# Shaping a nanobody against a SiaC family protein

We start with a nanobody of 112 residues, set against a SiaC family regulatory phosphoprotein domain-containing protein from Marinoscillum, possibly just one domain of it.

The target: MTVNQHSSRPYNLDSLSLMVSHFGTRVIEPTPKTPFVCYDEFNQVLMVKGNSTNPDMQKFYHEILTDVKANLEETDQLTVSFYFQNINTSTAKVLFDFFKYLRSMRAVGKRIHVIWSAEADNEMMETGRDFAEIYDMDFHYLAA

The starting nanobody: EVQLVESGGGLVQAGGSLRLSCVASGIIYGNFFMAWYRQPPGNERDWVATIAFNGTRTADSVKGRFTVSRDNAKNTLYLQMNSLEPEDTATYYCWDLFLDIWGQGTLVTVSS

The two are predicted to dock like this:
Amino acid sequence: MTVNQHSSRPYNLDSLSLMVSHFGTRVIEPTPKTPFVCYDEFNQVLMVKGNSTNPDMQKFYHEILTDVKANLEETDQLTVSFYFQNINTSTAKVLFDFFKYLRSMRAVGKRIHVIWSAEADNEMMETGRDFAEIYDMDFHYLAA
Amino acid sequence: EVQLVESGGGLVQAGGSLRLSCVASGIIYGNFFMAWYRQPPGNERDWVATIAFNGTRTADSVKGRFTVSRDNAKNTLYLQMNSLEPEDTATYYCWDLFLDIWGQGTLVTVSS
Repeated sequence: MTVNQHSSRPYNLDSLSLMVSHFGTRVIEPTPKTPFVCYDEFNQVLMVKGNSTNPDMQKFYHEILTDVKANLEETDQLTVSFYFQNINTSTAKVLFDFFKYLRSMRAVGKRIHVIWSAEADNEMMETGRDFAEIYDMDFHYLAA
Repeated sequence: EVQLVESGGGLVQAGGSLRLSCVASGIIYGNFFMAWYRQPPGNERDWVATIAFNGTRTADSVKGRFTVSRDNAKNTLYLQMNSLEPEDTATYYCWDLFLDIWGQGTLVTVSS
């Protein structure tokens, strides 16, 4: 049977970004080189999915992460969920700085949950484990 | 590997009720965006309902009869189906929008 629909979307399905925007959360739509980003301030959830390979990803993430950090300083927890297809050196630098920040927030008593998802047999899973080890953080790993 | 498993389907008479469950292995607290879809025999999958952190949305065709909910402690998504009609006959699937993974489905047959 070649009609396995696991990788295809049902008829009339809205895009991930459009479906999510119906709930009033802040959404950045994906492009071929920049990821989908969703930040829910009320529930303190940040979600990032896709390619993160534009030359200046520091600029891409600056405003959303500034808001995430400001809000975390006034709350007691944050959940961050990453599902990258590819990242470049620019993104890696952003992630190093962000995880360093999250570690410092954990040290002052904030509850930080990091979920790292990757497709089976994808090198991105090892990348997540490397970040977790470098910053002595416990990630929750999901093989999708 | 994350898996979604639906259950609770079966044969029910028109006017009856069923509750479907979708259990997610390996997903932690606060599954972010989950949905129910259904595929009537010989037709395309149709959106039924979506649940997020801060609310739910339900298709007009089932509004007032179906309610989506979840139990984060059990990593379980629910679809409560009331006042079932023969037109509700379909295979019902749960879908994690973020991970883009589907369950195998559970068959609901509503007889007159």

Every structure and outcome here is computed, and none rests on a binding measurement. Residues are numbered sequentially along each chain, without an antibody numbering scheme.

The nanobody lies across the target's strands and a neighbouring stretch of helix and loop. From CDR1, Phe32 and Phe33 cover a largely nonpolar patch around target Met47. CDR2 gathers around target Phe23. In CDR3, Leu97 touches target Leu16 and Met19, while Phe98 rests on target Met47, Val48, Lys49, Ser81 and Tyr83, its backbone hydrogen-bonded to Lys49. Framework Val2 makes a backbone hydrogen bond with target Ala143.

## Trial 1: p.Ala52Phe

With p.Ala52Phe, predicted binding is about the same. In CDR2, alanine touches only target Phe23, whereas the ring also reaches Val20, Thr25 and Cys38. However, binder Asn54 loses its hydrogen bond to the target Phe23 backbone, so gain and loss may cancel. We keep the starting design.

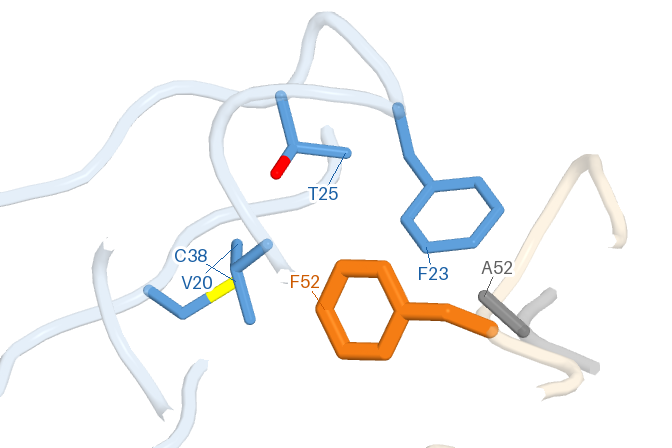
p.Ala52Phe beside target Val20, Phe23, Thr25 and Cys38, with the old side chain gray, the new one orange and the target blue. The close-ups each come from a single predicted structure, whose polar contacts are dashed; the description keeps to bonds found in a majority of the models.

## Trial 2: p.Ile28Lys + p.Phe33Ile + p.Phe53Leu + p.Asn54Glu

These replacements make predicted binding weaker. In CDR1, Lys28 finds target His140, but Ile33 misses the Cys38 that phenylalanine reached. In CDR2, Leu53 keeps the old contacts, while Glu54 gives up the hydrogen bond to target Phe23 and sits near target Asp40. Repulsion between those acids is a plausible cost, though no replacement is isolated. None is kept.

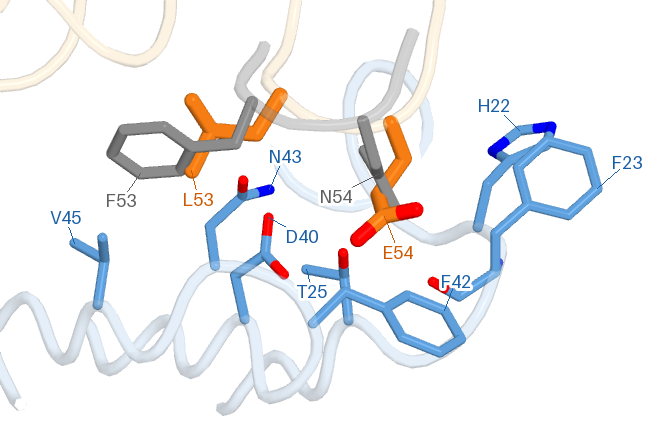
p.Phe53Leu and p.Asn54Glu near target Phe23, Asp40, Phe42, Asn43 and Val45.

## Trial 3: p.Asn31Phe + p.Phe33Pro

Predicted binding is stronger with this CDR1 pair. Asn31 had no lasting contact, but Phe31 spreads over target Val45, Met47, Thr79, Ser81 and Ile115. Pro33 gives up the old ring's contacts and only grazes target Met47. The nanobody shifts, bringing its Tyr29 and Phe32 onto target Leu142. Covering the nonpolar strand surface from position 31 probably helps, although the credit belongs to the pair. This becomes the best design so far.

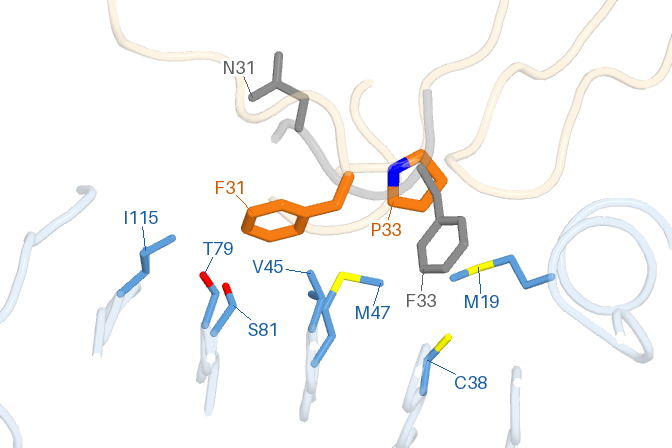
p.Asn31Phe and p.Phe33Pro with target Val45, Met47, Thr79, Ser81 and Ile115.

## Trial 4: p.Pro33Gly + p.Asn54Asp + p.Gly55Arg + p.Leu99Phe

Here predicted binding is much weaker. Gly33 and Asp54 make no steady contact, though Arg55 hydrogen-bonds to target His22. In CDR3, Phe99 trades target Leu142 for Tyr83 and Ser117. The pose moves, and binder Phe31 leaves target Thr79, Ser81 and Ile115. A more flexible CDR1 or a bulkier residue 99 might dislodge it. We set the variant aside.

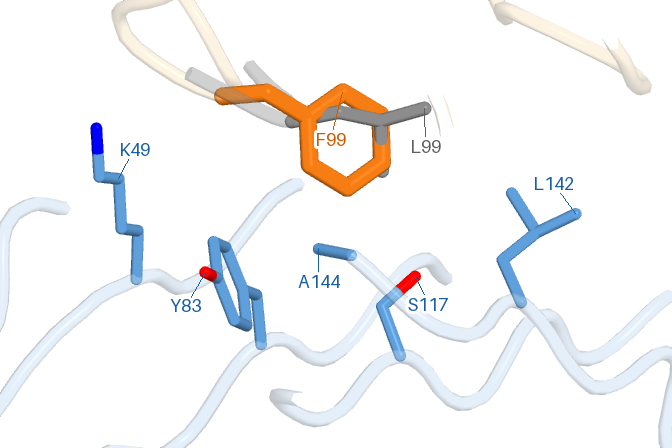
p.Leu99Phe among target Tyr83, Ser117, Leu142 and Ala144.

## Trial 5: p.Ala52Phe

On the design carrying Phe31 and Pro33, p.Ala52Phe gives stronger predicted binding. Here the alanine has no steady contact, and the ring fills in against target Val20, Phe23, Cys38 and Met47 as the pose adjusts. The original binder Phe33 covered much of that surface, which may explain why the same replacement brought no gain in trial 1. Phe52 joins the best design so far.

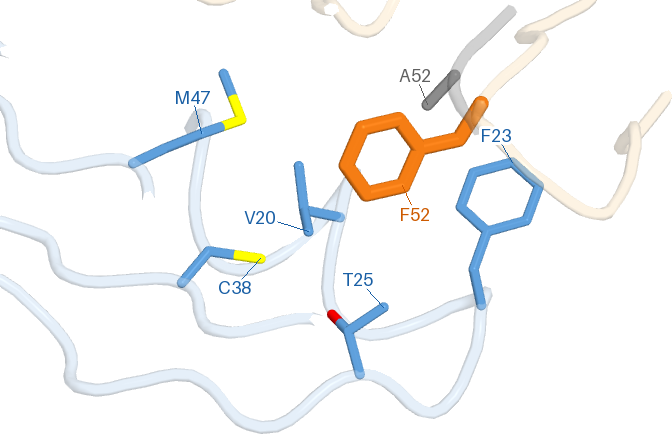
p.Ala52Phe with target Val20, Phe23, Thr25, Cys38 and Met47.

## Trial 6: p.Phe31Ser + p.Phe53Ile + p.Phe98Tyr + p.Leu99Ile

This set leaves predicted binding much weaker, and the model cannot place the nanobody reliably. Serine removes the ring beside target Thr79, isoleucine replaces the one on target Asp40, Asn43 and Val45, and both CDR3 residues beside target Tyr83 change. With every CDR altered, we cannot assign the blame, and nothing is kept.

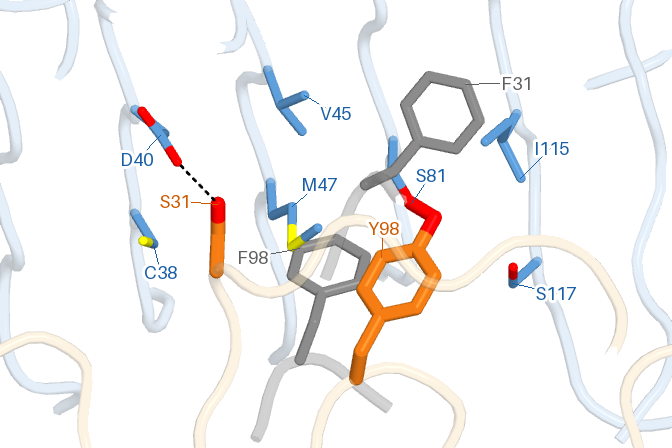
p.Phe98Tyr and p.Phe31Ser near target Val45, Met47, Ser81 and Ile115.

## Trial 7: p.Phe98Ile

This single replacement makes predicted binding much weaker. Isoleucine holds on to target Met47 but loses Val48, Lys49, Ser81 and Tyr83, along with the backbone hydrogen bond. It is still hydrophobic, so shape is the likely issue: a short, branched side chain cannot span what a flat ring covers. Phe98 stays.

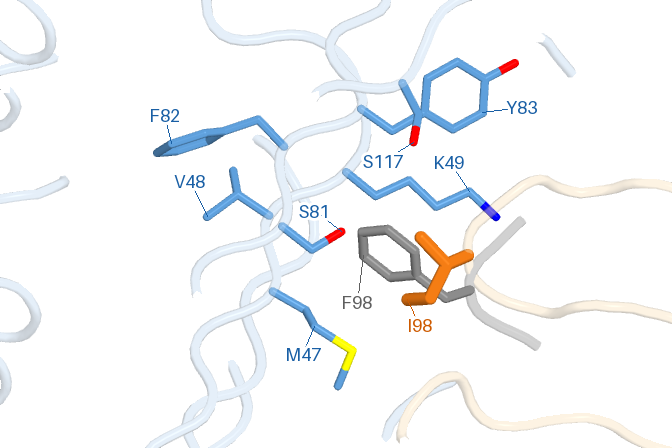
p.Phe98Ile beside target Met47, Val48, Lys49, Ser81 and Tyr83.

## Trial 8: p.Phe98Leu

Predicted binding is also much weaker with p.Phe98Leu. No dependable pose emerges, so we have no new contacts to read. Leucine branches farther from the backbone than isoleucine, yet that brings no rescue. This suggests that the surface between target Met47 and Tyr83 needs the ring itself, and we retain it.

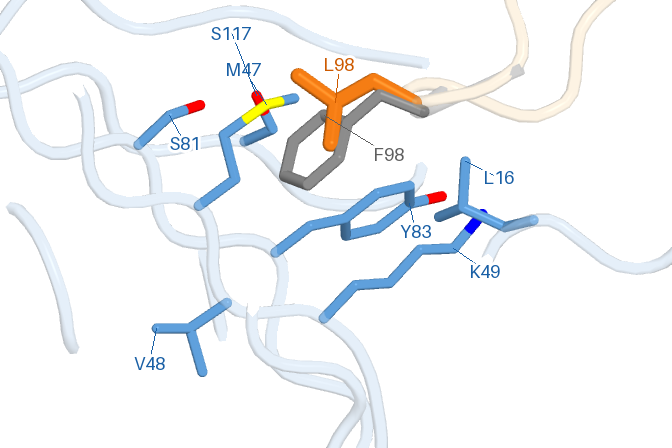
p.Phe98Leu laid onto the earlier design's pose, with target Met47, Lys49, Ser81 and Tyr83.

## Trial 9: p.Phe31Trp + p.Pro33Asn + p.Ile51Leu + p.Ile101Leu

The result is much weaker predicted binding, with the placement uncertain. Beforehand, binder Phe31 touches target Thr79, Pro33 meets Val20, Ile51 skims Phe23 and Ile101 rests on Ala144. Tryptophan may be too large, or asparagine too polar beside a valine, but neither is tested alone. The variant is dropped.

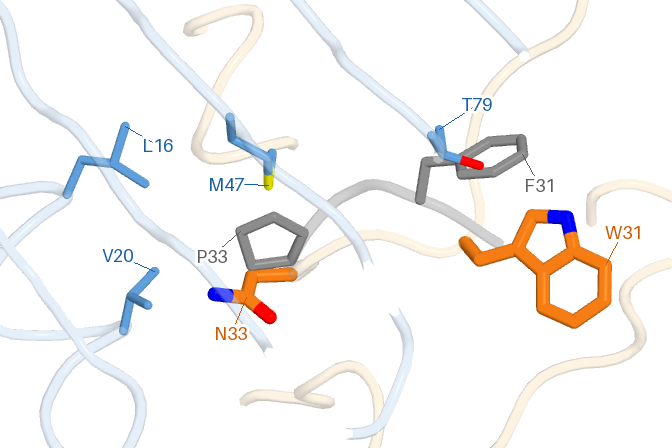
p.Phe31Trp and p.Pro33Asn laid onto the earlier design's pose, near target Leu16, Val20, Met47 and Thr79.

## Trial 10: p.Phe31Arg + p.Phe32Val

With this pair, predicted binding becomes much weaker and no trustworthy complex forms in the model. CDR1 loses the rings that lay on target Thr79, Met47 and Leu142. A charge and a small side chain are probably poor cover for that mostly nonpolar surface. Both phenylalanines remain.

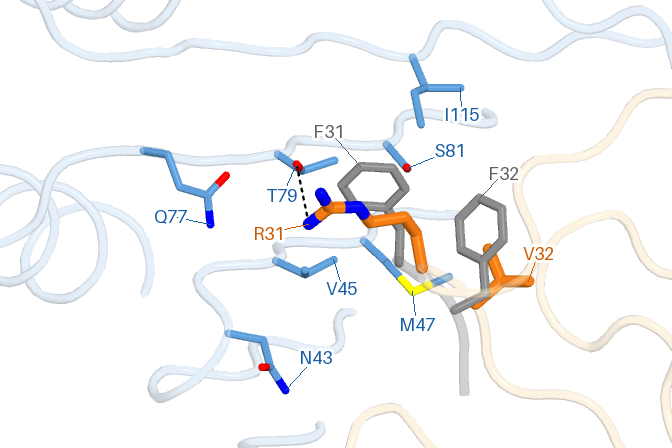
p.Phe31Arg and p.Phe32Val near target Val45, Met47, Thr79 and Ile115.

## Trial 11: p.Thr58Tyr

Predicted binding is essentially unchanged by p.Thr58Tyr. Neither side chain at this CDR2 position makes steady contact with the target. Elsewhere, binder Val2 leaves target Leu142 and binder Phe32 leaves target Met47, at no evident cost. We stay with the trial 5 design.

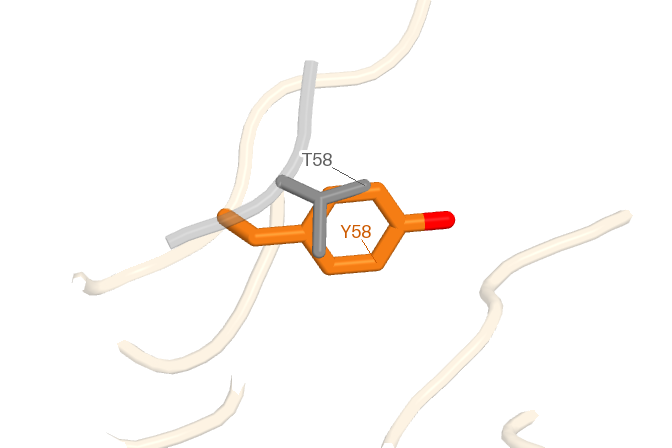
p.Thr58Tyr, with no target residue close enough to be drawn.

## Trial 12: p.Ile27Tyr + p.Phe31Leu + p.Phe32Ile + p.Thr50Val

Together these give much weaker predicted binding. In a shifted pose, Leu31 meets target Asn43 and Val45 instead of Thr79, Ile32 only brushes target Met47, and Tyr27 remains peripheral. In CDR2, Val50 loses threonine's contacts with target Met19 and Phe23. Packing thins in both loops, which may account for the outcome. We keep none of them.

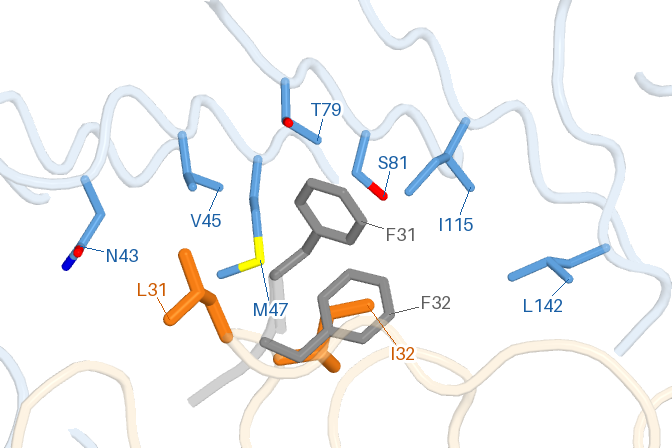
p.Phe31Leu and p.Phe32Ile with target Asn43, Val45, Met47, Thr79 and Leu142.

## Trial 13: p.Phe53Leu + p.Leu97Asp

Predicted binding comes out much weaker, without a credible pose. Leu53 removes the ring from target Asp40, Asn43 and Val45, although leucine reached those residues in trial 2. Asp97 puts a charge where leucine lay against target Leu16 and Met19. Burying a carboxylate there would be costly, making it the likelier suspect. Neither is carried forward.

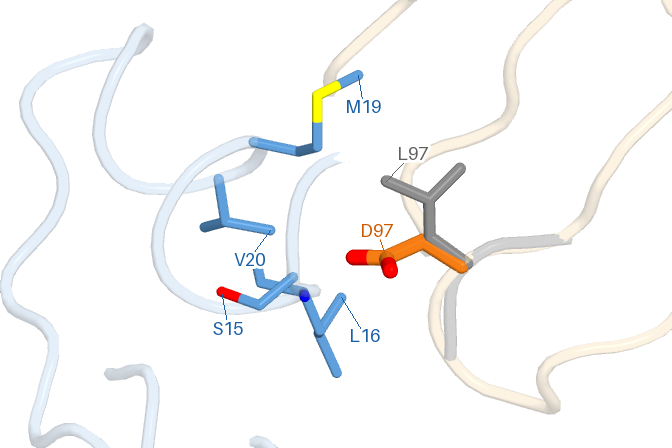
p.Leu97Asp laid onto the earlier design's pose, beside target Ser15, Leu16, Met19 and Val20.

## Trial 14: p.Ile27Ser + p.Phe98Val

This pair yields much weaker predicted binding, and the pose is unresolved. Binder Ile27 had only a glancing contact with target His140, while Phe98 lay across the strands. Given trials 7 and 8, the still smaller valine could explain the loss by itself. The best design so far stands.

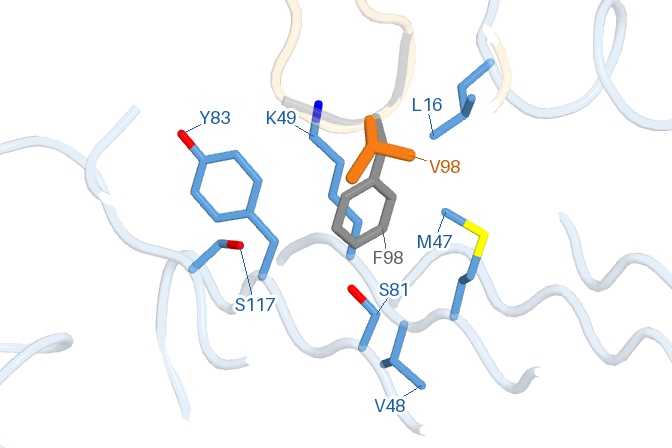
p.Phe98Val laid onto the earlier design's pose, with target Met47, Lys49, Ser81 and Tyr83.

## Trial 15: p.Pro33Met + p.Thr50Leu + p.Gly55Met + p.Trp95Gln

Predicted binding is weaker for this combination. Met33 reaches target Phe36, Cys38 and Met47, Leu50 and Met55 both meet target Met19, and Gln95 loses tryptophan's faint contacts. But the nanobody moves: its Phe31, Phe32 and Phe52 come off target Thr79, Leu142 and Phe23, respectively. The added bulk seems to displace useful packing, and we discard the set.

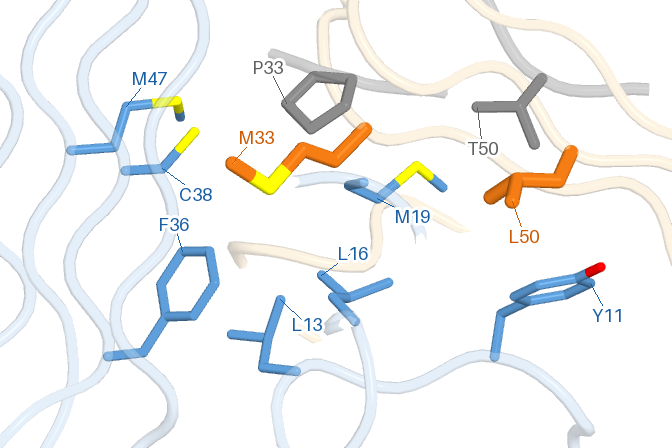
p.Pro33Met and p.Thr50Leu among target Tyr11, Met19, Phe36, Cys38 and Met47.

## Trial 16: p.Ile51Trp + p.Arg57Asn

These CDR2 replacements lead to weaker predicted binding. Trp51 loses isoleucine's light touch on target Phe23. Arg57 lay along target His22 and Phe23, whereas Asn57 only skirts target Leu18. Asparagine may be too short to reach those rings, though the tryptophan could also disturb the loop. Both are left behind.

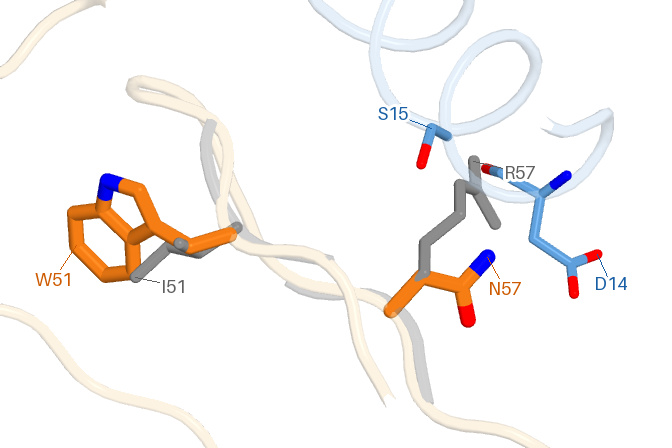
p.Arg57Asn and p.Ile51Trp near target Asp14 and Ser15, with the old binder laid onto the new pose.

## Trial 17: p.Phe31Asn + p.Leu97Met

Much weaker predicted binding follows from this pair. Back as asparagine, binder residue 31 loses target Thr79 and finds no steady partner. As the pose shifts, Met97 leaves target Leu16 and Met19 for Tyr11, with a backbone hydrogen bond to target Lys49. Either loss of nonpolar packing could matter, and we keep Phe31 and Leu97.

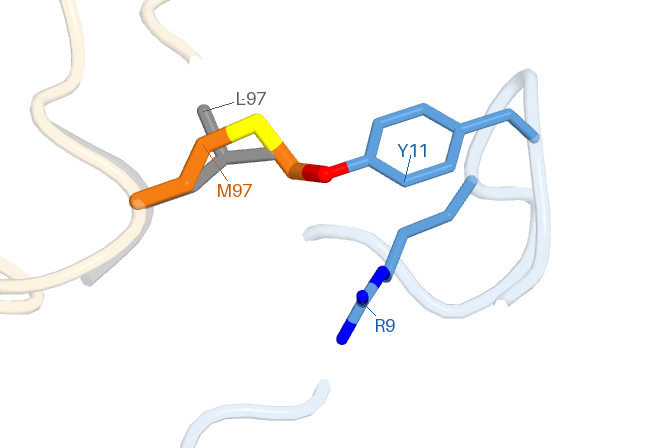
p.Leu97Met near target Arg9 and Tyr11, with the old binder laid onto the new pose.

## Trial 18: p.Asn54Asp + p.Gly55Arg + p.Arg57Lys + p.Thr58Tyr

With these CDR2 replacements, predicted binding is stronger. Where glycine hardly reached target Phe23, Arg55 lies against it, hydrogen-bonds to its backbone and forms a salt bridge with target Asp40. Lys57 keeps target His22 but releases Phe23, and neither Asp54 nor Tyr58 makes steady contact. Arg55 is the most plausible contributor, though it is not isolated. It also appeared with Asp54 in trial 4, where it met target His22 instead, so context seems to matter. The whole set is kept.

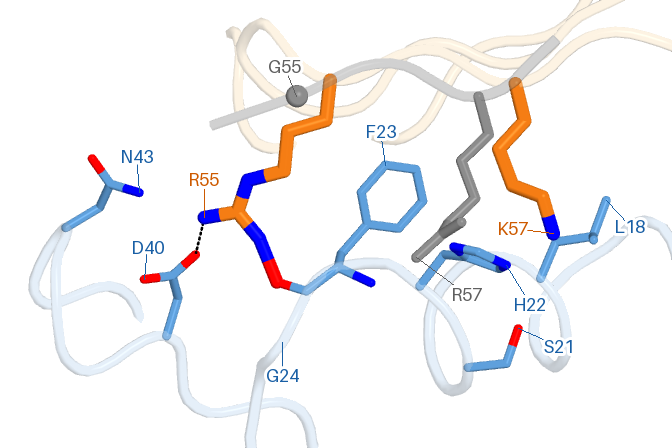
p.Arg57Lys and p.Gly55Arg with target His22, Phe23 and Asp40.

## What the target wants

The best design overall combines trials 3, 5 and 18. Its predicted binding is much stronger than the starting design's, and its interface is modelled with confidence.

Its sequence: EVQLVESGGGLVQAGGSLRLSCVASGIIYGFFPMAWYRQPPGNERDWVATIFFDRTKYADSVKGRFTVSRDNAKNTLYLQMNSLEPEDTATYYCWDLFLDIWGQGTLVTVSS

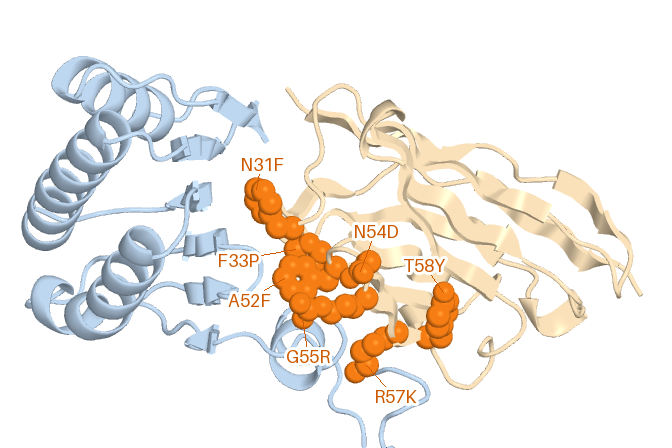
The final complex, with the target pale blue, the binder pale orange and side chains that differ from the start as orange spheres.

The predictions favor flat aromatic side chains over the target's strands. The clearest case is binder Phe98, spanning target Met47 to Tyr83 with a backbone hydrogen bond to Lys49. Binder Phe31 covers the adjoining Val45, Thr79 and Ile115 patch, and every variant that replaces it fares much worse, though always alongside other changes. Binder Phe52 helps near target Phe23 and Met47 once CDR1 carries Phe31 and Pro33.

Around that core, the favored design sets Phe53 on target Asn43 and Val45, and nonpolar side chains from binder positions 2, 29, 32, 99 and 101 around target Leu142 and Ala144. Its long, positive side chains sit in CDR2, with Arg55 between target Phe23 and Asp40, and Lys57 on target His22.

Above all, the predictions argue against aliphatic substitutes for binder Phe98. More tentatively, they disfavor stripping the rings from positions 31 and 32, an acid at 97 or one that approaches target Asp40, and extra bulk that pushes the established rings off the target.